The target is a DUF2442 domain-containing protein from Bacteroidota, or possibly one domain of it, and the starting design is a 94-residue helical minibinder. Every structure here is computed, and every statement about binding rests on a prediction of the interface, with nothing measured.

Target: MGENTRAKDKGEKRKNHQKNVNLQVVTAKWIEGYKIQIGFNDVSQQLVDFGPYLATHSHPYIDPYKELDQFKTFHIDRGNLVWGEDWDMIFPTWKLHRGYL

Starting design: SDRIKKMIELANKVIKGNMTPKEYKKQLRKEVSKMSPDDAIDFLMDLINRVQNLEVDEEDEEEEEKQLEIFFVIRDISILIKAKAKLLKWLQQQ

The two are predicted to dock like this:
Amino acid sequence: MGENTRAKDKGEKRKNHQKNVNLQVVTAKWIEGYKIQIGFNDVSQQLVDFGPYLATHSHPYIDPYKELDQFKTFHIDRGNLVWGEDWDMIFPTWKLHRGYL
Amino acid sequence: SDRIKKMIELANKVIKGNMTPKEYKKQLRKEVSKMSPDDAIDFLMDLINRVQNLEVDEEDEEEEEKQLEIFFVIRDISILIKAKAKLLKWLQQQ
């Protein structure tokens, strides 16, 4: 069964998120540095490098996770890749799915 | 249903620059205050999942940053709700 047909959108237009499937993170494995191999409920995988984002952004909720041992404490909560029991750091799943932040 | 639709509509206004994250936080706090702590936490995660499905122009960095600010707002609210739930549980055990 294919995904829904979308209007022709390219470049600066809206991106067609998979409307019949609510994207969820189902697996996450630290690889090296700030790279995590992430598996999704559509059976796809992405190797996402969080390093560039962490290097160019600063926020009290984010900054502790720039320390590698703290970065590695991510977990999956209800289909989202999160840091901290209070969701200190979380990214939209569609960005993880596209492979970059 | 009506609450989630309202908060999704307001999230889109924030993304498009028609509402501030501060005002969004005020509205979200008002809505979750009407719920039990457990229902509020479920509502907040459902809201995260729905907000991530909103149309965001990938070439518009401001829209992407506003979407992320909504997640920070939700995180702020979830802390308050979890703290309240812990206090209520402690009081019931007295």
């Amino acid at each position: 069964m294919g995904e829904n047909t979308r209007a022709k959108d390219k470049g600066e237009k809206r991106k067609n998120h998979q409307k019949n499937v609510n994207l969820q993170v189902v697996t996450a494995k630290w690889i090296e540095g700030y790279k995590i191999q992430i598996g999704f409920n559509d059976v796809s995988q992405q190797l996402v490098d969080f390093g560039p984002y962490l290097a160019t952004h600063s926020h009290p909720y984010i900054d502790p996770y720039k320390e590698l041992d703290q970065f590695k404490t991510f977990h999956i909560d209800r289909g989202n890749l999160v840091w901290g029991e209070d969701w200190d750091m979380i990214f939209p799943t569609w960005k993880l799915h596209r492979g970059y932040l | 249903s009506d609450r989630i639709k309202k908060m999704i509509e307001l999230a889109n206004k924030v993304i498009k620059g028609n509402m501030t994250p501060k005002e969004y936080k005020k509205q979200l706090r008002k809505e979750v205050s009407k719920m039990s702590p457990d229902d509020a936490i479920d509502f907040l995660m459902d809201l995260i999942n729905r907000v991530q499905n909103l149309e965001v122009d990938e070439e518009d960095e401001e829209e992407e940053e506003k979407q992320l600010e909504i997640f920070f707002v939700i995180r702020d609210i979830s802390i308050l709700i979890k703290a309240k739930a812990k206090l209520l549980k402690w009081l019931q055990q007295q």

The binder meets the target with its third and fourth helices and the loop between them. Its L44, M45, I48, I74 and S78 gather around the target's W87, while F71 lies against the target's I90 and P92. Toward one end, the binder's Q52, V56, E58, E64 and Q67 reach the target helix carrying T93, W94, K95 and R98. Elsewhere, its R75 and K82 pair with the target's acidic D88 and D86. Each variant is compared with the parent sequence, meaning the best design so far.

The binder's Q67, in the fourth helix, packs against the target's P92 and hydrogen-bonds to W94. True or false: relative to the starting design, Q67E is predicted to favor binding. True, and the edit enters the parent sequence. Glutamate keeps those contacts and also packs against W94. It can accept a hydrogen bond from the tryptophan ring, and its charge may suit the nearby basic residues of the target.

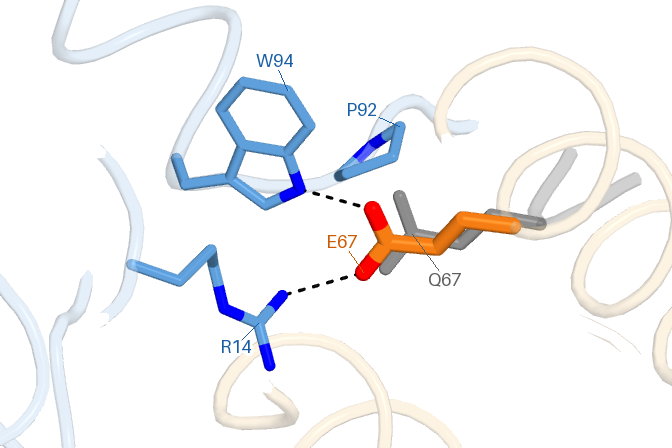
Q67E near the target's R14, P92 and W94, with the old side chain gray, the new one orange and target residues blue. Dashes in these pictures mark polar contacts in a single prediction; the description keeps to bonds found in a majority of the models.

Farther along that helix, K82 hydrogen-bonds to the backbone of the target's E85 and forms a salt bridge with D86, against which it also packs. Does K82R strengthen the modelled hold on the target? No, predicted binding gets weaker, so lysine stays. Arginine makes the same contacts, which leaves the loss unexplained.

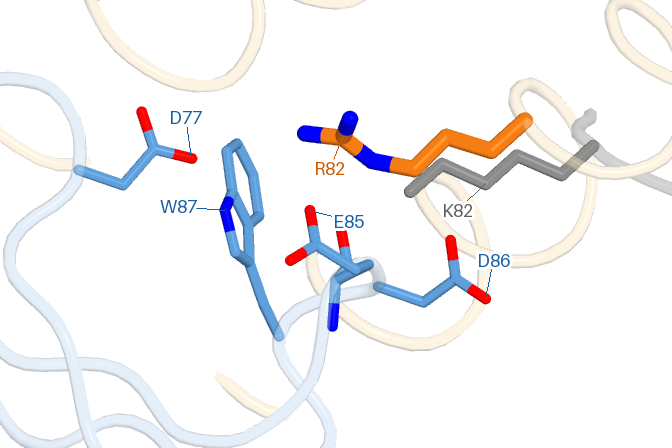
K82R with the target's D77, E85, D86 and W87.

In the third helix, Q52 hydrogen-bonds to the target's T93 and the backbone of L23, while V56, in the loop, rests on the target's W94. Could Q52Y with V56W weaken the interaction? Yes, the prediction is that it does, and the pair is dropped. The binder shifts: its Y52 lies on the target's F91 and P92 and makes a backbone hydrogen bond to W94, its W56 finds no steady partner, and its E64 loses the target's W94 and K95. The larger rings may not fit the earlier pose, though neither can be blamed alone.

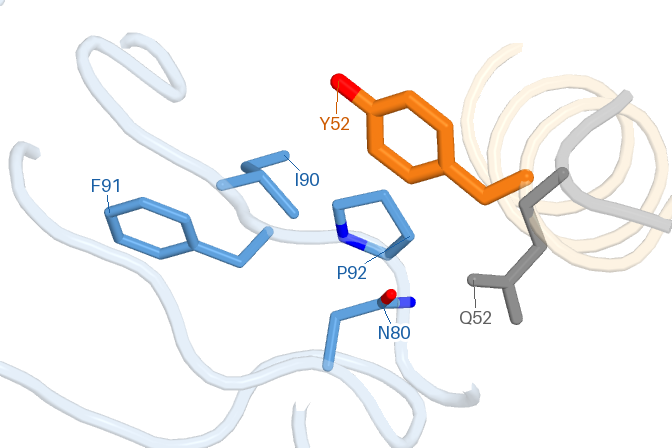
Q52Y with the target's N80, I90, F91 and P92, the old binder laid onto the new pose.

The binder's N53, in the third helix, only brushes the target's V21 to L23, while K82 holds E85 and D86. Are N53Y and K82N together bad news for binding? Yes, predicted binding suffers, and neither is kept. The new tyrosine packs on the target's N20 and V21 and hydrogen-bonds to the L23 backbone. N82 hydrogen-bonds to D86 but gives up the salt bridge and the E85 contact, a possible cost that this pair cannot isolate.

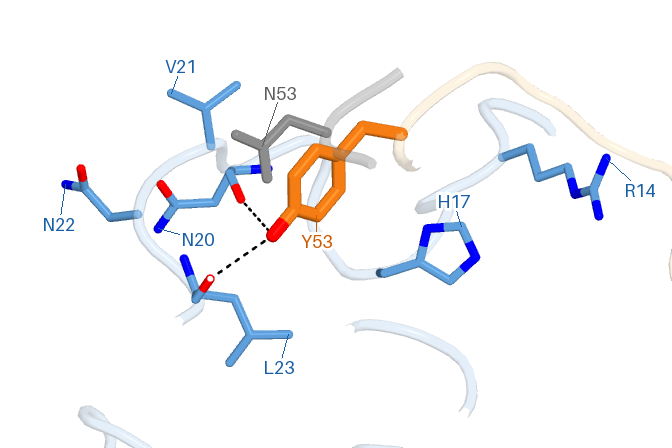
N53Y with the target's R14, H17 and N20 to L23.

The loop residue E58 now touches the target's K13. R75, in the fourth helix, lies against the target's Y61, W87 and D88 and hydrogen-bonds to the D88 backbone. True or false: E58L with R75K would favor binding in the model. False; the pair is predicted to disfavor it and is set aside. The binder cannot be placed reliably, so there are no new contacts to read. Losing either the acid or arginine's broad, hydrogen-bonding tip could be responsible.

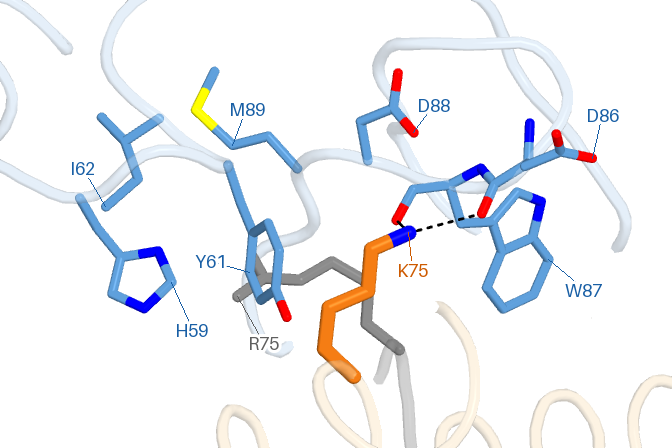
R75K with the target's H59, Y61, I62 and D86 to M89.

Does R75I, replacing only that arginine against the target's Y61, W87 and D88, tighten the predicted grip? No, computed binding gets much weaker, and arginine remains. Again the pose is uncertain. A short, branched hydrocarbon can neither donate hydrogen bonds nor complement an acidic loop, which plausibly accounts for the loss.

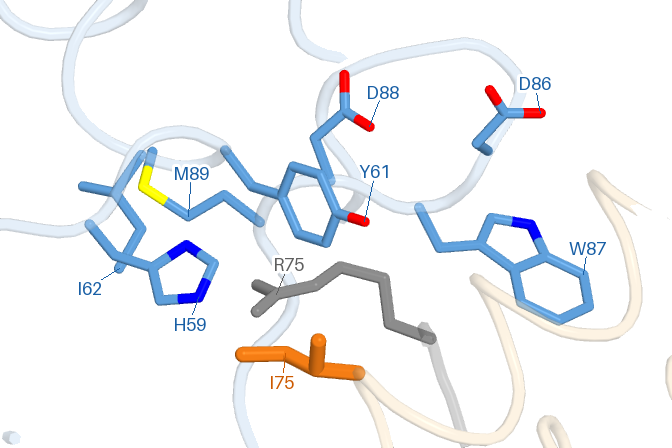
R75I laid onto the earlier design's pose, with the target's H59, Y61, I62 and D86 to M89.

The binder's E67 packs on the target's P92 and W94 and hydrogen-bonds to the latter. Could E67G weaken the interaction? Yes, it is expected to, and glutamate is retained. No dependable pose emerges. Glycine removes the side chain that made those contacts and tends to loosen a helix, and either effect may contribute.

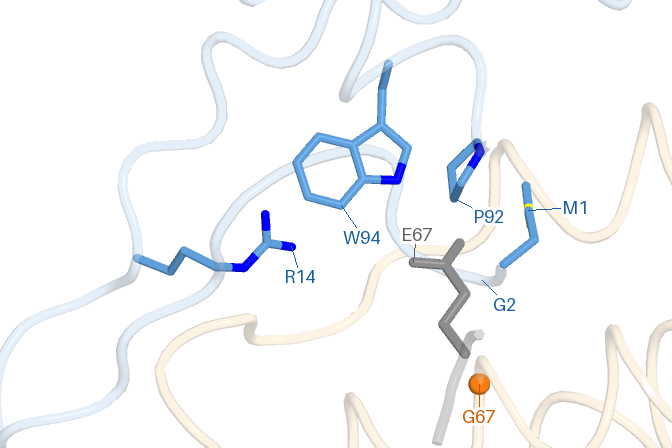
E67G with the target's M1, G2, R14, P92 and W94.

In the fourth helix, I70 has no lasting contact with the target, and S78 sits against the target's W87. Does I70F with S78N spell trouble for binding? No, predicted binding rises sharply, and both join the parent sequence. The binder's N78 keeps W87 and adds a hydrogen bond to the target's R78, while F70 remains without a steady partner. The pose shifts, bringing the binder's Q52 to the target's N80, I90 and F91 backbone, as its M45, I48 and N49 each give up a contact. The asparagine's bond is an appealing explanation, but F70 could act indirectly, so the credit belongs to the pair.

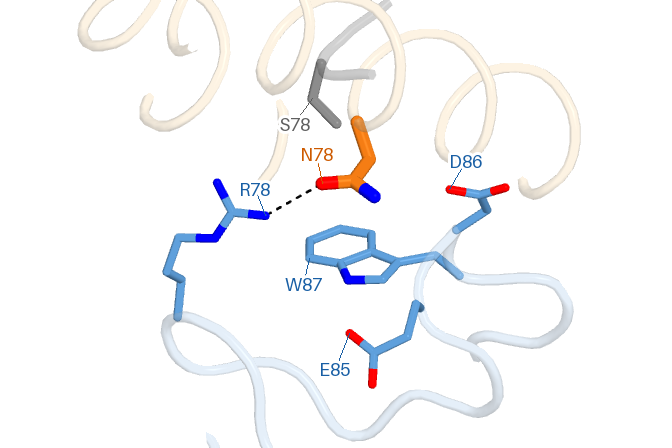
S78N with the target's R78, E85, D86 and W87, the old binder laid onto the new pose.

I81, also in the fourth helix, just grazes the target's R78. True or false: I81Y is expected to favor binding. False; it is predicted to disfavor binding strongly, and isoleucine stays. Tyrosine makes no steady target contact. The binder's D42 and L44 gain contacts with the target's R78 and W87, but its Q52 loses I90 and the backbones of F91 and T93. The bulky ring may disturb how the helices sit, with consequences far from the edit.

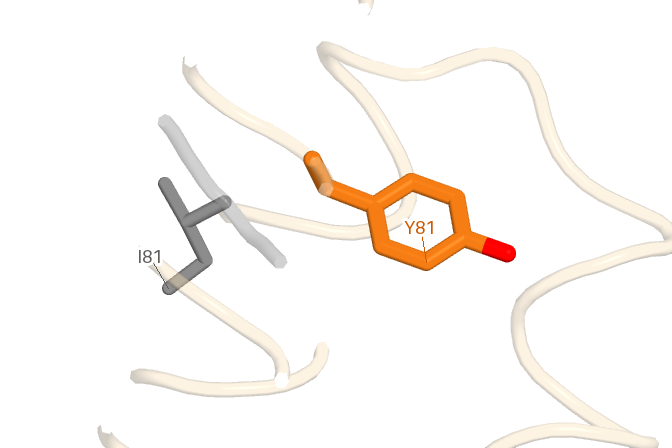
I81Y with the old binder laid onto the new pose and no target residue close enough to draw.

The binder's F71 covers the target's I90, F91 and P92 from the fourth helix. Does F71M strengthen the computed hold? Yes, predicted binding improves, and methionine is carried forward. It packs only on I90 in this model. The binder's R75 gains a hydrogen bond to the target's Y61, while its E58 loses W94 and R98 and its E67 loses P92. These contacts do not readily explain the gain, though a flexible hydrophobic chain may settle more easily than a rigid ring.

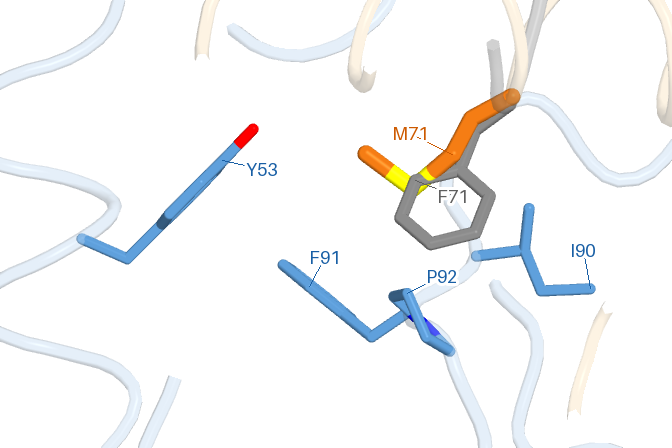
F71M with the target's Y53, I90, F91 and P92.

In the present pose, the binder's N53 packs on the target's V21 and L23 and hydrogen-bonds to their backbones. Could N53D weaken the interaction? Yes, the predicted loss is large, and the edit is rejected. Aspartate has no steady contact, and the binder shifts, gaining contacts at the target's W94 and K95 while Q52 loses I90, F91 and T93. Aspartate is about the size of asparagine but cannot donate a side-chain hydrogen bond, which the target's backbone probably needs.

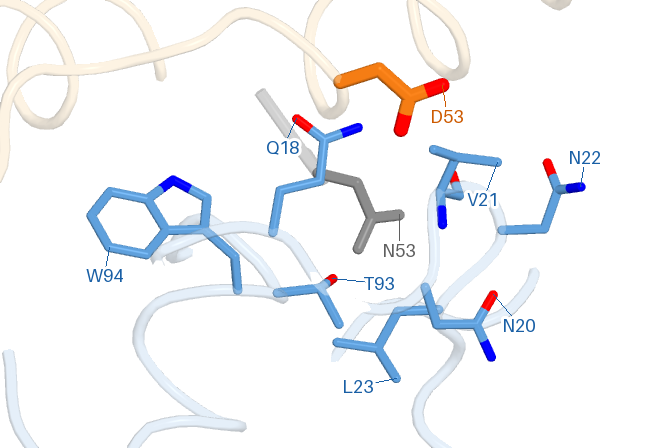
N53D with the target's Q18, N20 to L23, T93 and W94.

Is N53Q, at that same contact with the target's V21 and L23, bad news for binding? Yes, modelled binding suffers badly, so asparagine stays. Glutamine only skims the target's N20 to L23, the pose moves, and the binder's Q52 loses its bonds to the F91 and W94 backbones. The amide survives but sits a carbon farther out. Taken with the aspartate result, this suggests that both length and chemistry matter.

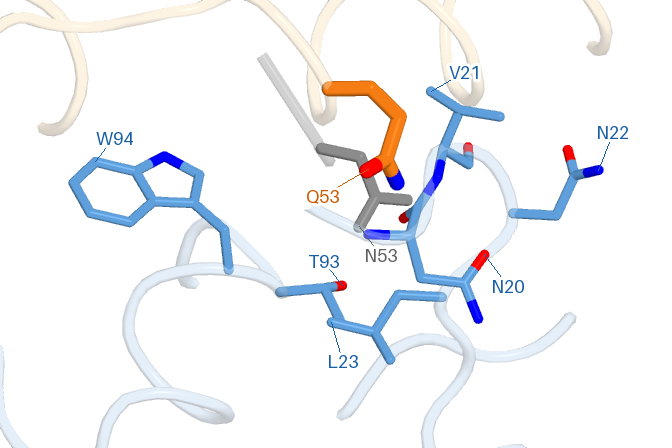
N53Q with the target's N20 to L23, T93 and W94.

The binder's R75 now hydrogen-bonds to the target's Y61, packs on Y61, D86 and W87, and forms salt bridges with D86 and D88. True or false: R75H would favor predicted binding. False; it is computed to be far worse and is discarded. Histidine reaches only D86, packing on it and bonding to its backbone. Like the isoleucine and lysine variants, this one suggests that the site prefers arginine's combination of reach, charge and hydrogen bonding.

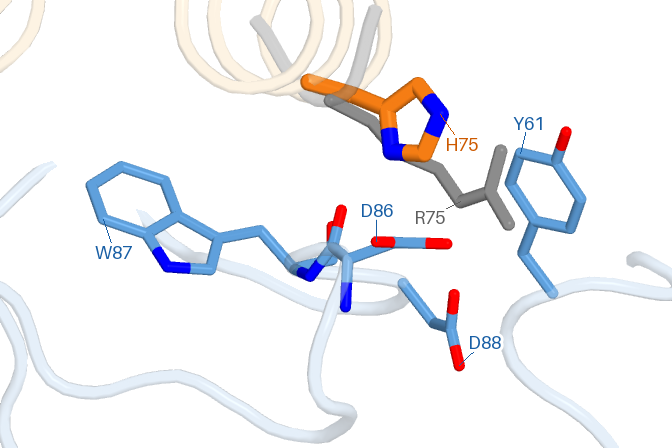
R75H with the target's Y61, D86, W87 and D88.

M45, in the third helix, packs on the target's R78, and E55, in the loop, packs on the target's W94. Do M45N and E55P strengthen the hold on the target? Yes, in the prediction they do, and both enter the parent sequence. N45 hydrogen-bonds to R78. P55 has no steady contact, but the binder's V56 and E58 return to W94 and E58 regains the target's R98, although R75 loses its salt bridge to D86. A polar partner for the target's arginine and a stiffer loop are both plausible benefits, and this variant cannot separate them.

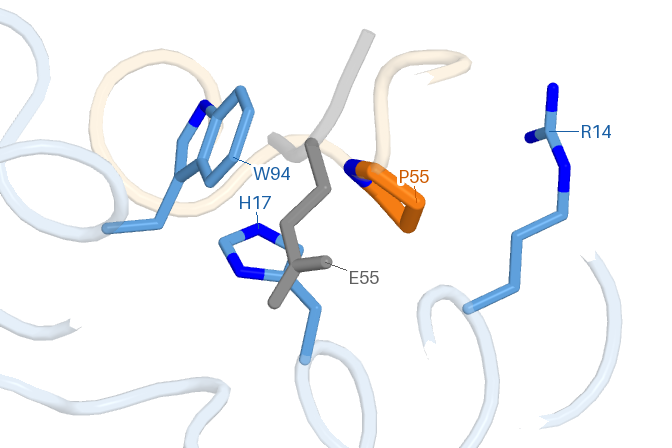
E55P with the target's R14, H17 and W94.

In the fourth helix, F72 lies on the target's H59, Y61 and I62, and N78 touches the target's R78 and W87. Could F72K with N78V weaken the interaction? Yes, weaker binding is predicted, and the parent sequence stands. K72 keeps H59 and Y61 but loses I62. V78 packs on D86 and W87 but cannot hydrogen-bond to the target's R78, and the binder's E58 loses its salt bridge to R98. Either edit might be the costly one.

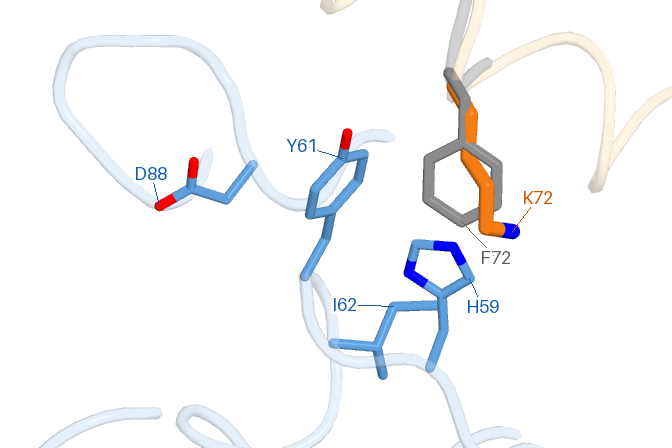
F72K with the target's H59, Y61, I62 and D88.

D57, in the binder's loop, forms a salt bridge with the target's K10. Is D57P a setback for binding? Yes, a severe one in the model, so aspartate stays. Proline has no steady partner. The binder's L68 and M71 gain some packing, but its E64 loses the salt bridges to the target's K95 and R98, and its E67 loses the hydrogen bond to W94. Removing the charge and constraining the backbone here probably misaligns the acidic stretch that follows.

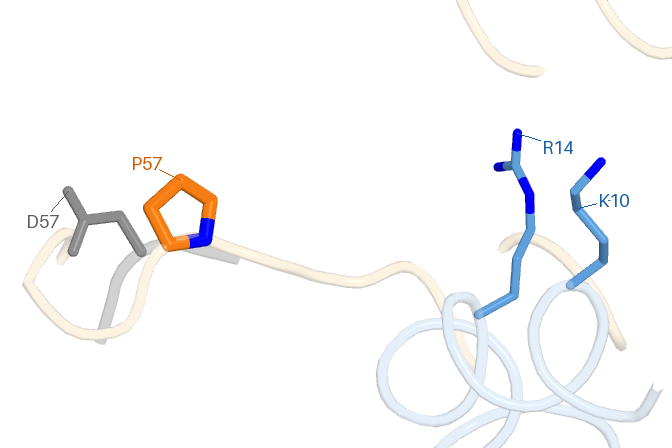
D57P with the target's K10 and R14.

Early in the fourth helix, E64 packs on the target's K95 and forms salt bridges with K95 and R98. True or false: E64T is predicted to favor binding. False; it is predicted to disfavor it, and glutamate is kept. Threonine makes no lasting contact, presumably because it lacks both the length and the charge to engage those basic side chains.

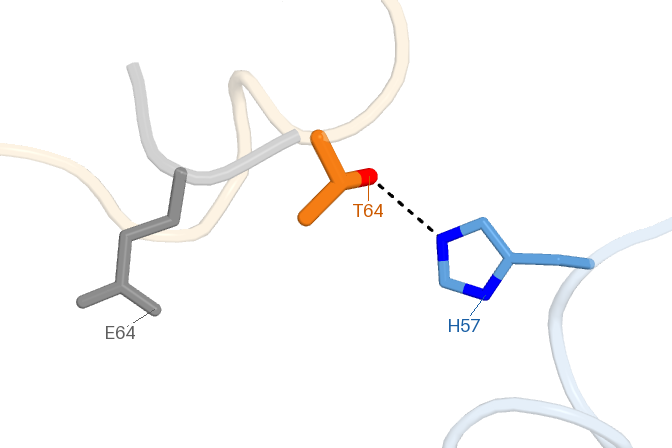
E64T with the target's H57, the old binder laid onto the new pose.

The binder's N45 hydrogen-bonds to the target's R78, and its F72 covers the target's H59, Y61 and I62. Does N45M with F72T strengthen the modelled hold? No, predicted binding gets much weaker, and both are rejected. Methionine scarcely reaches R78, and threonine has no steady contact. The binder's K82 also trades the target's D86 for D77, coming close to the like-charged R78. The lost aromatic packing and hydrogen bond may both matter, but their shares are unknown.

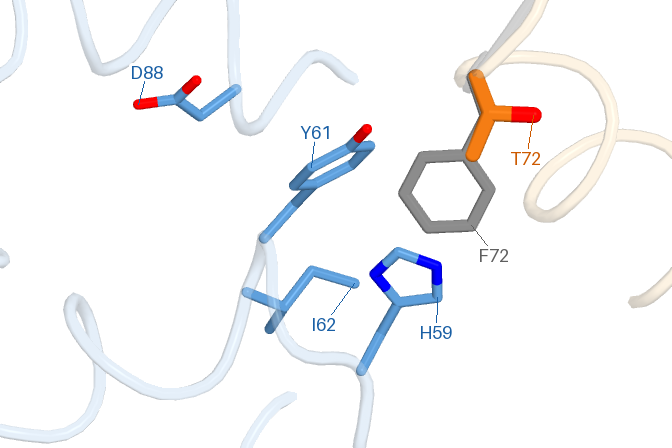
F72T with the target's H59, Y61, I62 and D88.

The best design overall carries M45N, E55P, Q67E, I70F, F71M and S78N. It is predicted to bind far better than the start, and its interface is modelled with confidence.

Final design: SDRIKKMIELANKVIKGNMTPKEYKKQLRKEVSKMSPDDAIDFLNDLINRVQNLPVDEEDEEEEEKELEFMFVIRDINILIKAKAKLLKWLQQQ

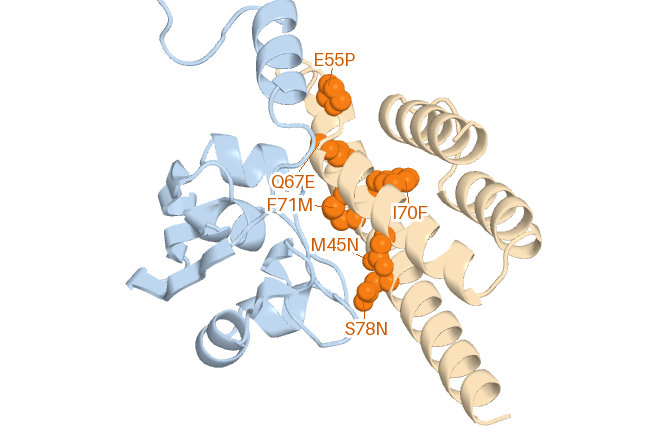
The whole final complex, with the target pale blue, the binder pale orange and side chains that differ from the start as orange spheres.

The predictions favor a hydrophobic center with well-matched polar residues around it. The binder's I48, M71 and I74 cover the target's W87 and I90 to P92, with methionine preferred to phenylalanine at 71. Arginine at 75 suits the target's Y61 and acidic D86 to D88 loop, and lysine at 82 suits D86. Asparagine at 53 fits the backbone of the target's V21 and L23. Acidic side chains at 57, 64 and 67 suit the target's K10, its K95 and R98, and its W94, respectively.

With less certainty, because these positions changed only in pairs, the models favor glutamine at 52 for the target's N80 and F91, asparagines at 45 and 78 for its R78, phenylalanine at 72 for its H59 to I62 patch, and P55 and F70 in supporting roles. They argue against shortening R75, removing the acids, placing proline at 57 or a bulky ring at 81, and assuming that a similar residue can stand in for N53 or K82.